Researcher: The target is a bacterial polyhydroxyalkanoic acid synthase: MSNKITVTVPHNLGVETARKRLAERIEALQREYVDKVAQSEVIWSGDVATVRVAALGQTATAQMTVLPELVRIEVQLPWLLAKLSGALQGFISHNANDVLRIGAKKS

The starting minibinder is: SKKEAIKALKKAIKRNKKMIKEVKKKLEELDEDDEEEKMRLNIAAAQLAASLATNWIAVAQLLIEEDDN

Predicted complex (target, then binder):
Amino acid sequence: MSNKITVTVPHNLGVETARKRLAERIEALQREYVDKVAQSEVIWSGDVATVRVAALGQTATAQMTVLPELVRIEVQLPWLLAKLSGALQGFISHNANDVLRIGAKKS
Amino acid sequence: SKKEAIKALKKAIKRNKKMIKEVKKKLEELDEDDEEEKMRLNIAAAQLAASLATNWIAVAQLLIEEDDN
Repeated sequence: MSNKITVTVPHNLGVETARKRLAERIEALQREYVDKVAQSEVIWSGDVATVRVAALGQTATAQMTVLPELVRIEVQLPWLLAKLSGALQGFISHNANDVLRIGAKKS
Repeated sequence: SKKEAIKALKKAIKRNKKMIKEVKKKLEELDEDDEEEKMRLNIAAAQLAASLATNWIAVAQLLIEEDDN
């Protein structure tokens, strides 16, 4: 039973460039969510960004590790979802795959 | 593509914001005796938090789409 989603995204930018671009895009996403309905926090430690998003008493955490040829993303699901059946976790993973498939579809 | 990835991210954010407003309104109006509706609202809130995590994955995808060919 897993309450964590792990995804890798390949790149050929090198760590420094990939880190800078990821940080810029994370900030843009935070602005899209920072209003009355959701809050987010980002902490960088070296090449690892820890992102915490809280909405309506539920928290999701993402840890993004920047490596020379890929970014590894580990998403911790809210604790309530960890208690639910695997079918519900499958639904959530399906949404994540839909977003990734749009990008991969053009490859 | 970059355009398709951005569109998906914006759609996901818009959907998340709409659903968060609906859940917040229903929680404010909830009769505390209605255990079934309370459970449904808590599940919806958890789904919304997980959908936010999907957006972080899309951010990494946009990183790849930055380069023009």

Modeller: All structures and shifts in binding here are computed by a model that assesses predicted interfaces, and none is measured.

Researcher: The first step puts glutamine in place of Glu4, in the binder's first helix. What happens?

Modeller: Computed binding stays about level. Neither version has a reliable placement on the target, so there are no contacts to compare. The start remains the running best.

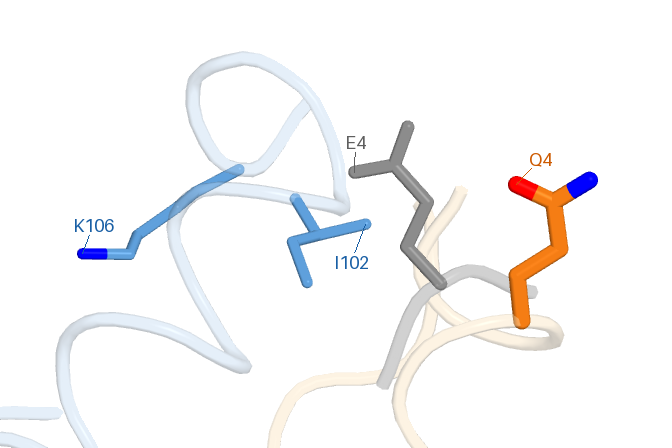
Glutamine (orange) in place of Glu4 (gray), with the target's Ile102 and Lys106 in blue. Each close-up shows one of several predicted models, with close polar atoms joined by dashes; a bond that most other predictions lack is treated as absent in the text.

Researcher: And arginine in place of Glu66, in a loop near the binder's end?

Modeller: The calculation has no real preference. The pose is still uncertain after the charge reversal, and Glu66 stays.

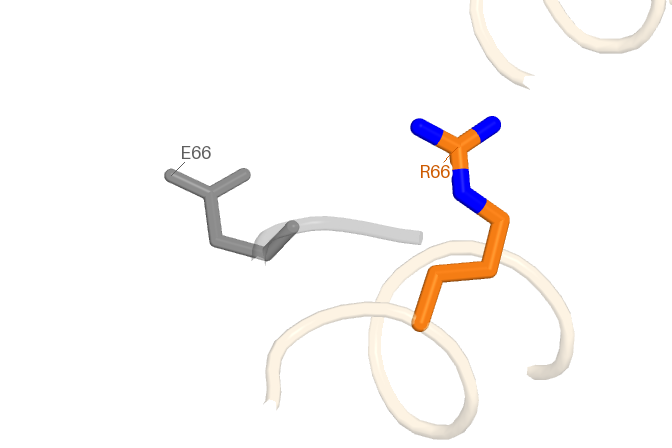
Arginine in place of Glu66, with the old binder laid onto the new pose and no target residue near enough to draw.

Researcher: In the second helix, what about tryptophan in place of Val59?

Modeller: It comes out about even in the prediction. The large ring does not settle how the binder sits, and it is not kept.

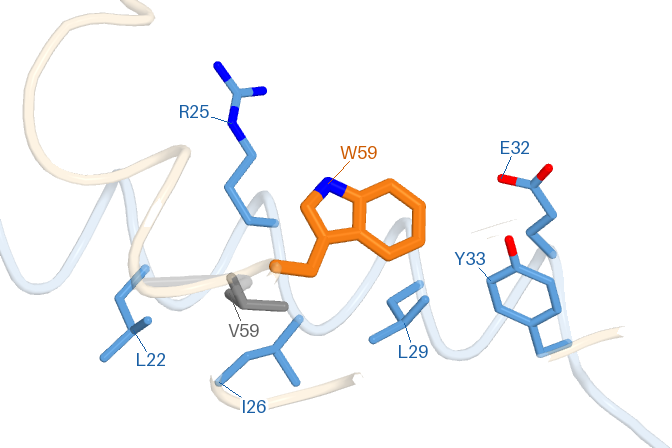
Tryptophan in place of Val59, with target residues including Arg25, Ile26 and Leu29.

Researcher: Tyrosine in place of Val59?

Modeller: Predicted binding again hardly moves. This aromatic side chain also leaves the pose unresolved.

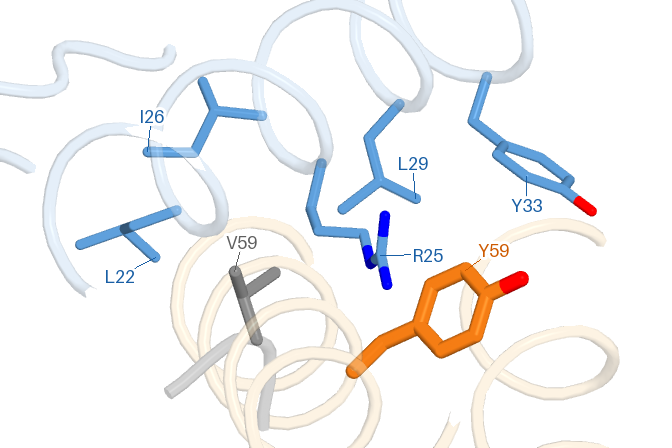
Tyrosine in place of Val59, with target residues including Arg25, Leu29 and Tyr33.

Researcher: Earlier in that helix, how does methionine in place of Ala45 fare?

Modeller: It is predicted to impair binding. With no trustworthy pose before or after, the contacts cannot say why.

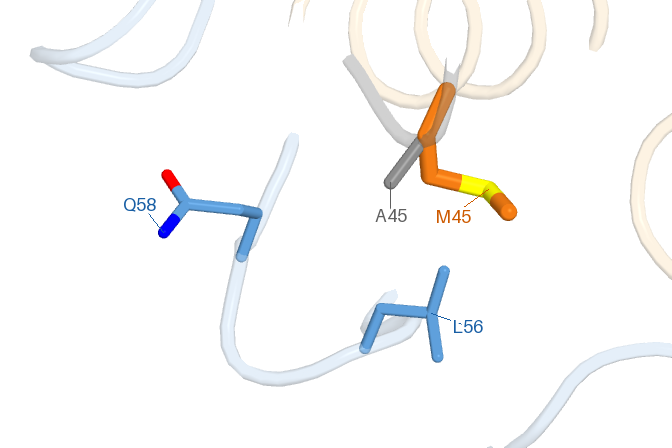
Methionine in place of Ala45, with the target's Leu56 and Gln58.

Researcher: And isoleucine in place of Ala45?

Modeller: That also comes out behind the start in the prediction, still without a dependable pose. Both a flexible and a branched replacement lose, so the position may have room only for something small.

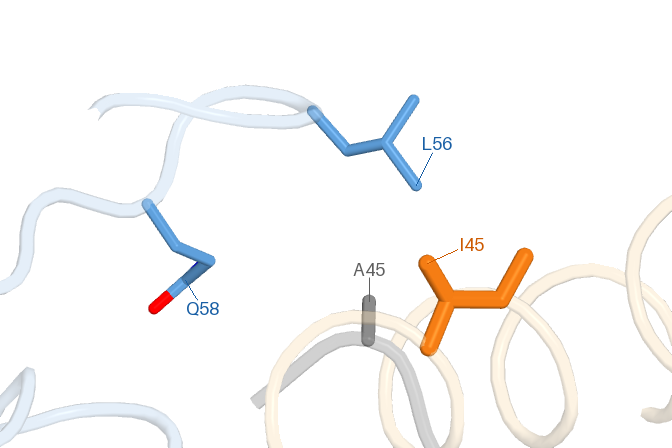
Isoleucine in place of Ala45, with the target's Leu56 and Gln58.

Researcher: What does methionine in place of Val59 do?

Modeller: It makes little difference to computed binding, and the placement remains doubtful. The start is still the running best.

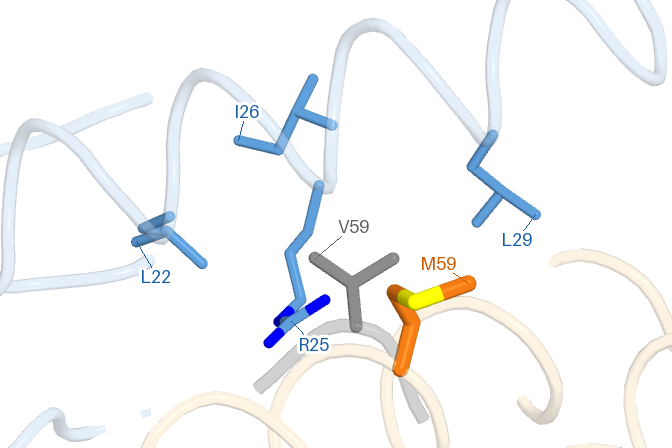
Methionine in place of Val59, with the target's Leu22, Arg25, Ile26 and Leu29.

Researcher: Back in the first helix, what about isoleucine in place of Lys17?

Modeller: The modelled interface improves greatly. The binder now takes a well-defined pose, with Ile17 resting against the target's Tyr33 and Val37. That aromatic and aliphatic patch probably suits a nonpolar side chain better than lysine, whose charge is costly to bury. This becomes the running best.

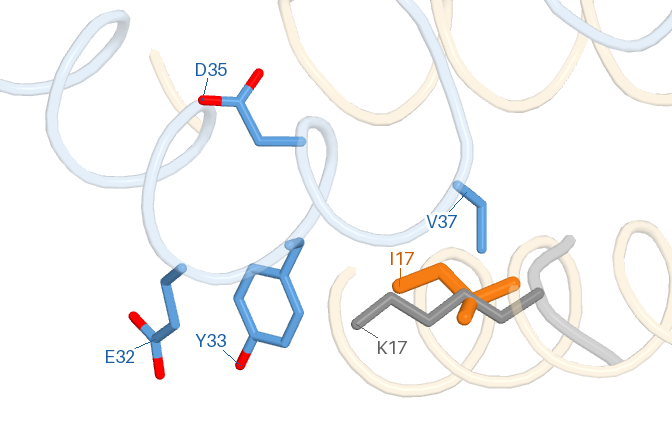
Isoleucine in place of Lys17, with the target's Glu32, Tyr33, Asp35 and Val37.

Researcher: On that design, how does tyrosine in place of Asn55, in the second helix, fare?

Modeller: Computed binding goes down sharply. Asn55 only grazes the target's Val99, whereas tyrosine lies against it. However, the binder's Leu9 and Ala58 lose Val99, and its Ile57 loses the target's Leu100. The ring may wedge these surfaces apart, and Asn55 stays.

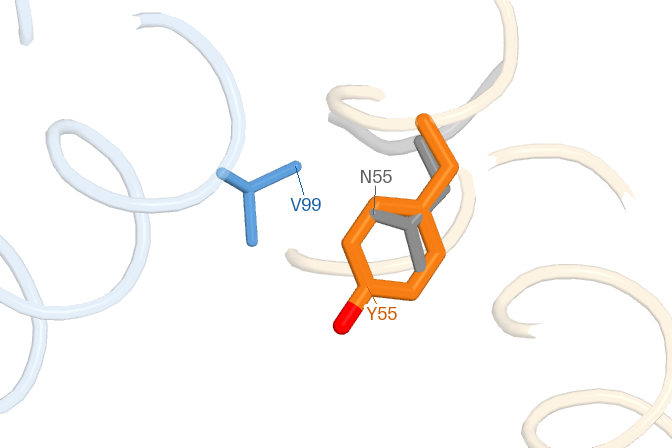
Tyrosine in place of Asn55, with the target's Val99.

Researcher: Two residues along, leucine in place of Ile57?

Modeller: The calculation favors it. Isoleucine touches the target's Val51, Met64 and Leu100; leucine keeps Val51 and Met64 and trades Leu100 for Ile26 and Ile73. Branching farther from the backbone may fit this hydrophobic pocket better.

Elsewhere, the binder's Gln61 gains a hydrogen bond to the backbone of target Val9, and its Ile64 reaches target His11 and Ala18. The binder's Leu52, Ala58 and Leu62 let go of target Val34, Val99 and Ile102, respectively. Leu57 joins Ile17 in the running best.

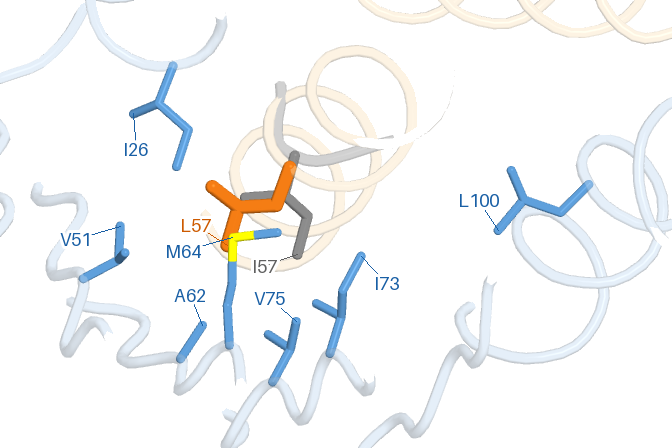
Leucine in place of Ile57, with target residues including Ile26, Val51, Met64, Ile73 and Leu100.

Researcher: Near the end of that helix, what about tryptophan in place of Ile64?

Modeller: The modelled interface deteriorates badly. Ile64 nestles among the target's His11, Leu13, Ala18, Arg21 and Leu22, and its backbone hydrogen-bonds to Arg21. Tryptophan meets only the target's Pro10 and His11, and the pose shifts.

Some new contacts form, such as binder Val59 with target Arg25, but the binder's Ala60 leaves target Arg25 and Ile26, and its Gln61 loses the hydrogen bond. The ring seems too bulky for this site, so Ile64 stays.

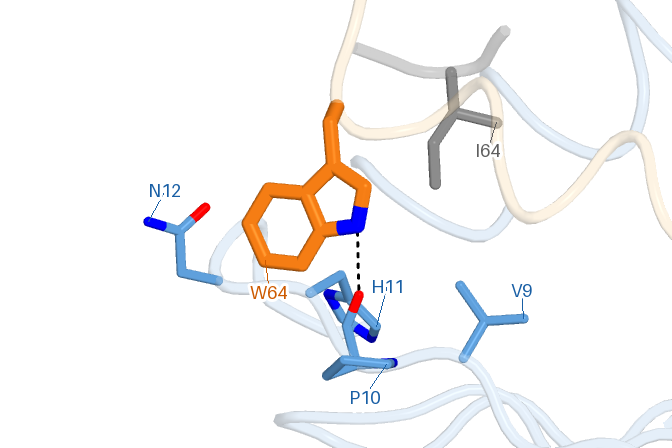
Tryptophan in place of Ile64, with the old binder laid onto the new pose and the target's Val9, Pro10, His11 and Asn12.

Researcher: What happens with lysine in place of Leu57?

Modeller: It is strongly disfavored by the calculation. Leucine sits among the target's Ile26, Val51, Met64 and Ile73, while with lysine the binder has no reliable pose. Those nonpolar side chains presumably offer nothing to offset a buried charge. Leu57 is retained.

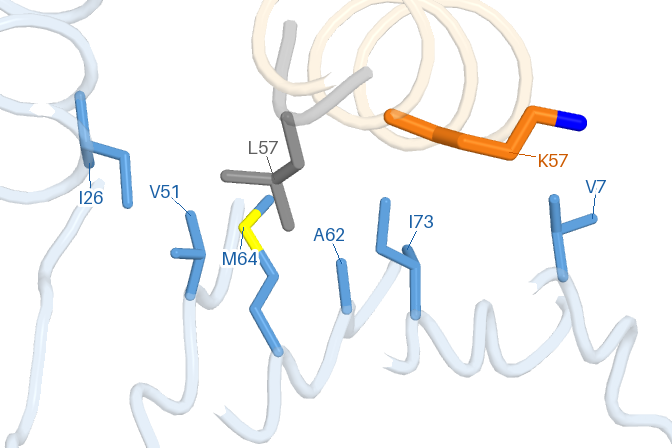
Lysine in place of Leu57, with target residues including Ile26, Val51, Met64 and Ile73.

Researcher: Next door, threonine in place of Trp56?

Modeller: That step is predicted to impair binding. Trp56 hydrogen-bonds to the backbone of the target's Ile26 and spans helix residues Ile26, Leu29, Gln30 and Val34 and strand residues Ser40, Val42, Val51 and Val53. Threonine reaches only Leu29 and Val34.

The binder's Asp67 gains salt bridges with target Arg21 and Arg25, and its Leu52 regains target Val34, but these apparently cannot make up for the vacated pocket. Trp56 stays.

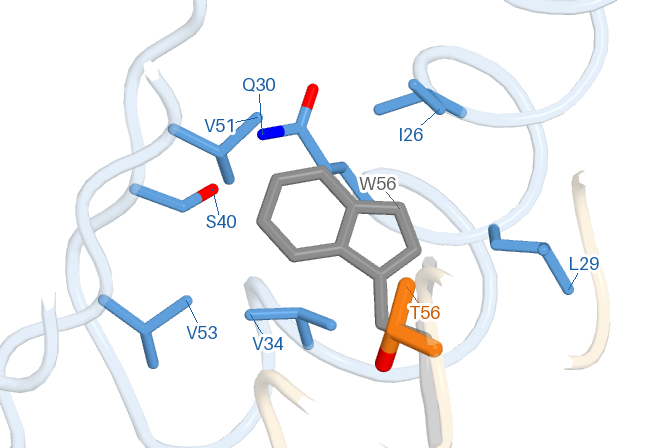
Threonine in place of Trp56, with target residues including Ile26, Leu29, Val34 and Val53.

Researcher: How about valine in place of Ile17?

Modeller: The two are roughly tied in the prediction. Valine keeps the contacts with the target's Tyr33 and Val37, and the binder's Leu52 picks up target Val34. Nonpolar character seems to matter more here than exact length. The running best keeps isoleucine.

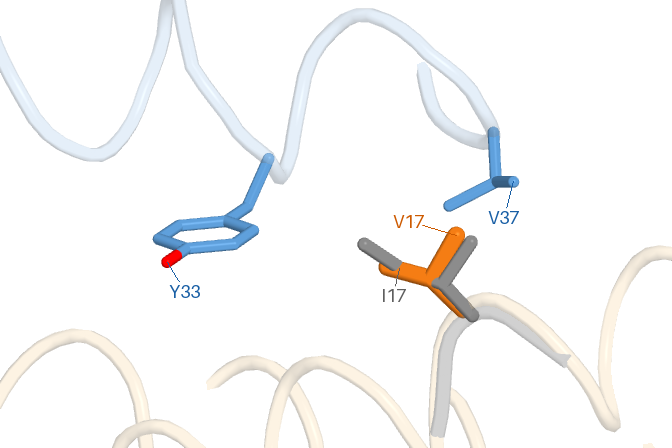
Valine in place of Ile17, with the target's Tyr33 and Val37.

Researcher: And alanine in place of Gln61, in the second helix?

Modeller: Computed binding goes up. Alanine gives up glutamine's hydrogen bond to the backbone of the target's Val9 but still touches Val9 and Val71. Perhaps fitting a long polar side chain between the valines costs more than that bond returns. Ala61 enters the running best.

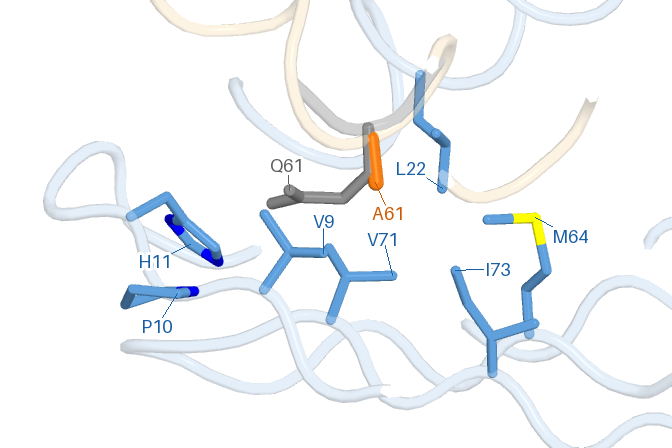
Alanine in place of Gln61, with target residues including Val9 and Val71.

Researcher: What does glutamate in place of Lys21, in the first helix, do?

Modeller: Predicted binding is essentially unchanged. Either side chain leans on the target's Val37, suggesting that the sign of the charge matters little there. Lys21 stays.

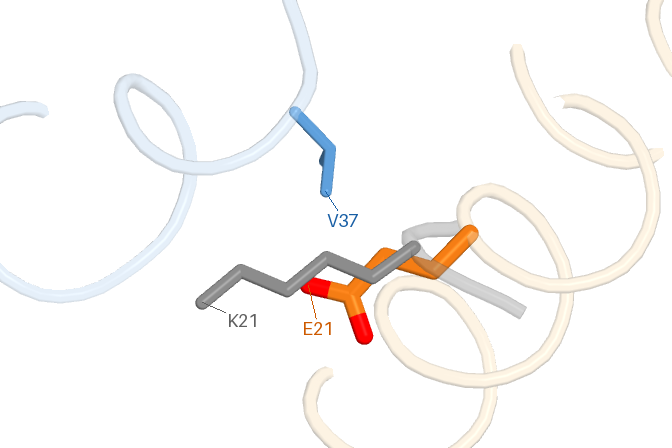
Glutamate in place of Lys21, with the target's Val37.

Researcher: Which design is best overall?

Modeller: The one carrying Ile17, Leu57 and Ala61, which comes out far ahead of the start in the prediction: SKKEAIKALKKAIKRNIKMIKEVKKKLEELDEDDEEEKMRLNIAAAQLAASLATNWLAVAALLIEEDDN

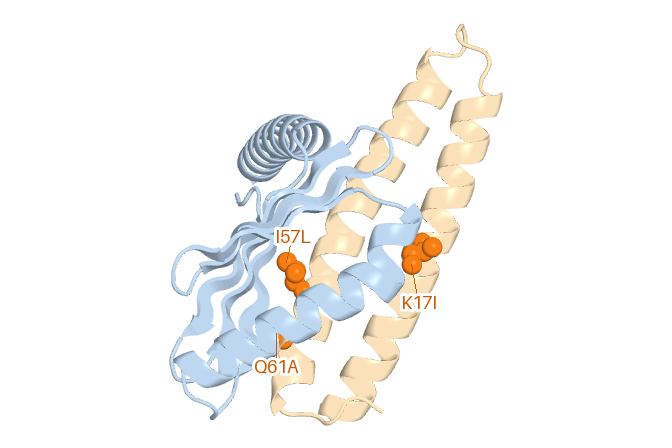
The final complex, with the target pale blue, the binder pale orange and the side chains that differ from the start as orange spheres.

Researcher: So what does this target want from a binder?

Modeller: The predictions favor a closely fitted, largely nonpolar face. On the binder's first helix, that means isoleucine or valine at 17, against target Tyr33 and Val37. On the second, it means tryptophan at 56 to span the target's helix and strands, leucine at 57 in the neighboring pocket, a small alanine at 61 beside target Val9 and Val71, and isoleucine at 64 by target Leu13 and Leu22.

They disfavor lysine at 17 or 57, shrinking 56 to threonine, and added bulk at 45, 55 or 64. Reversing the charge at 21 makes little difference. The changes at 4, 59 and 66 look neutral too, but they are compared only in designs with uncertain poses, so they say little about a well-seated binder.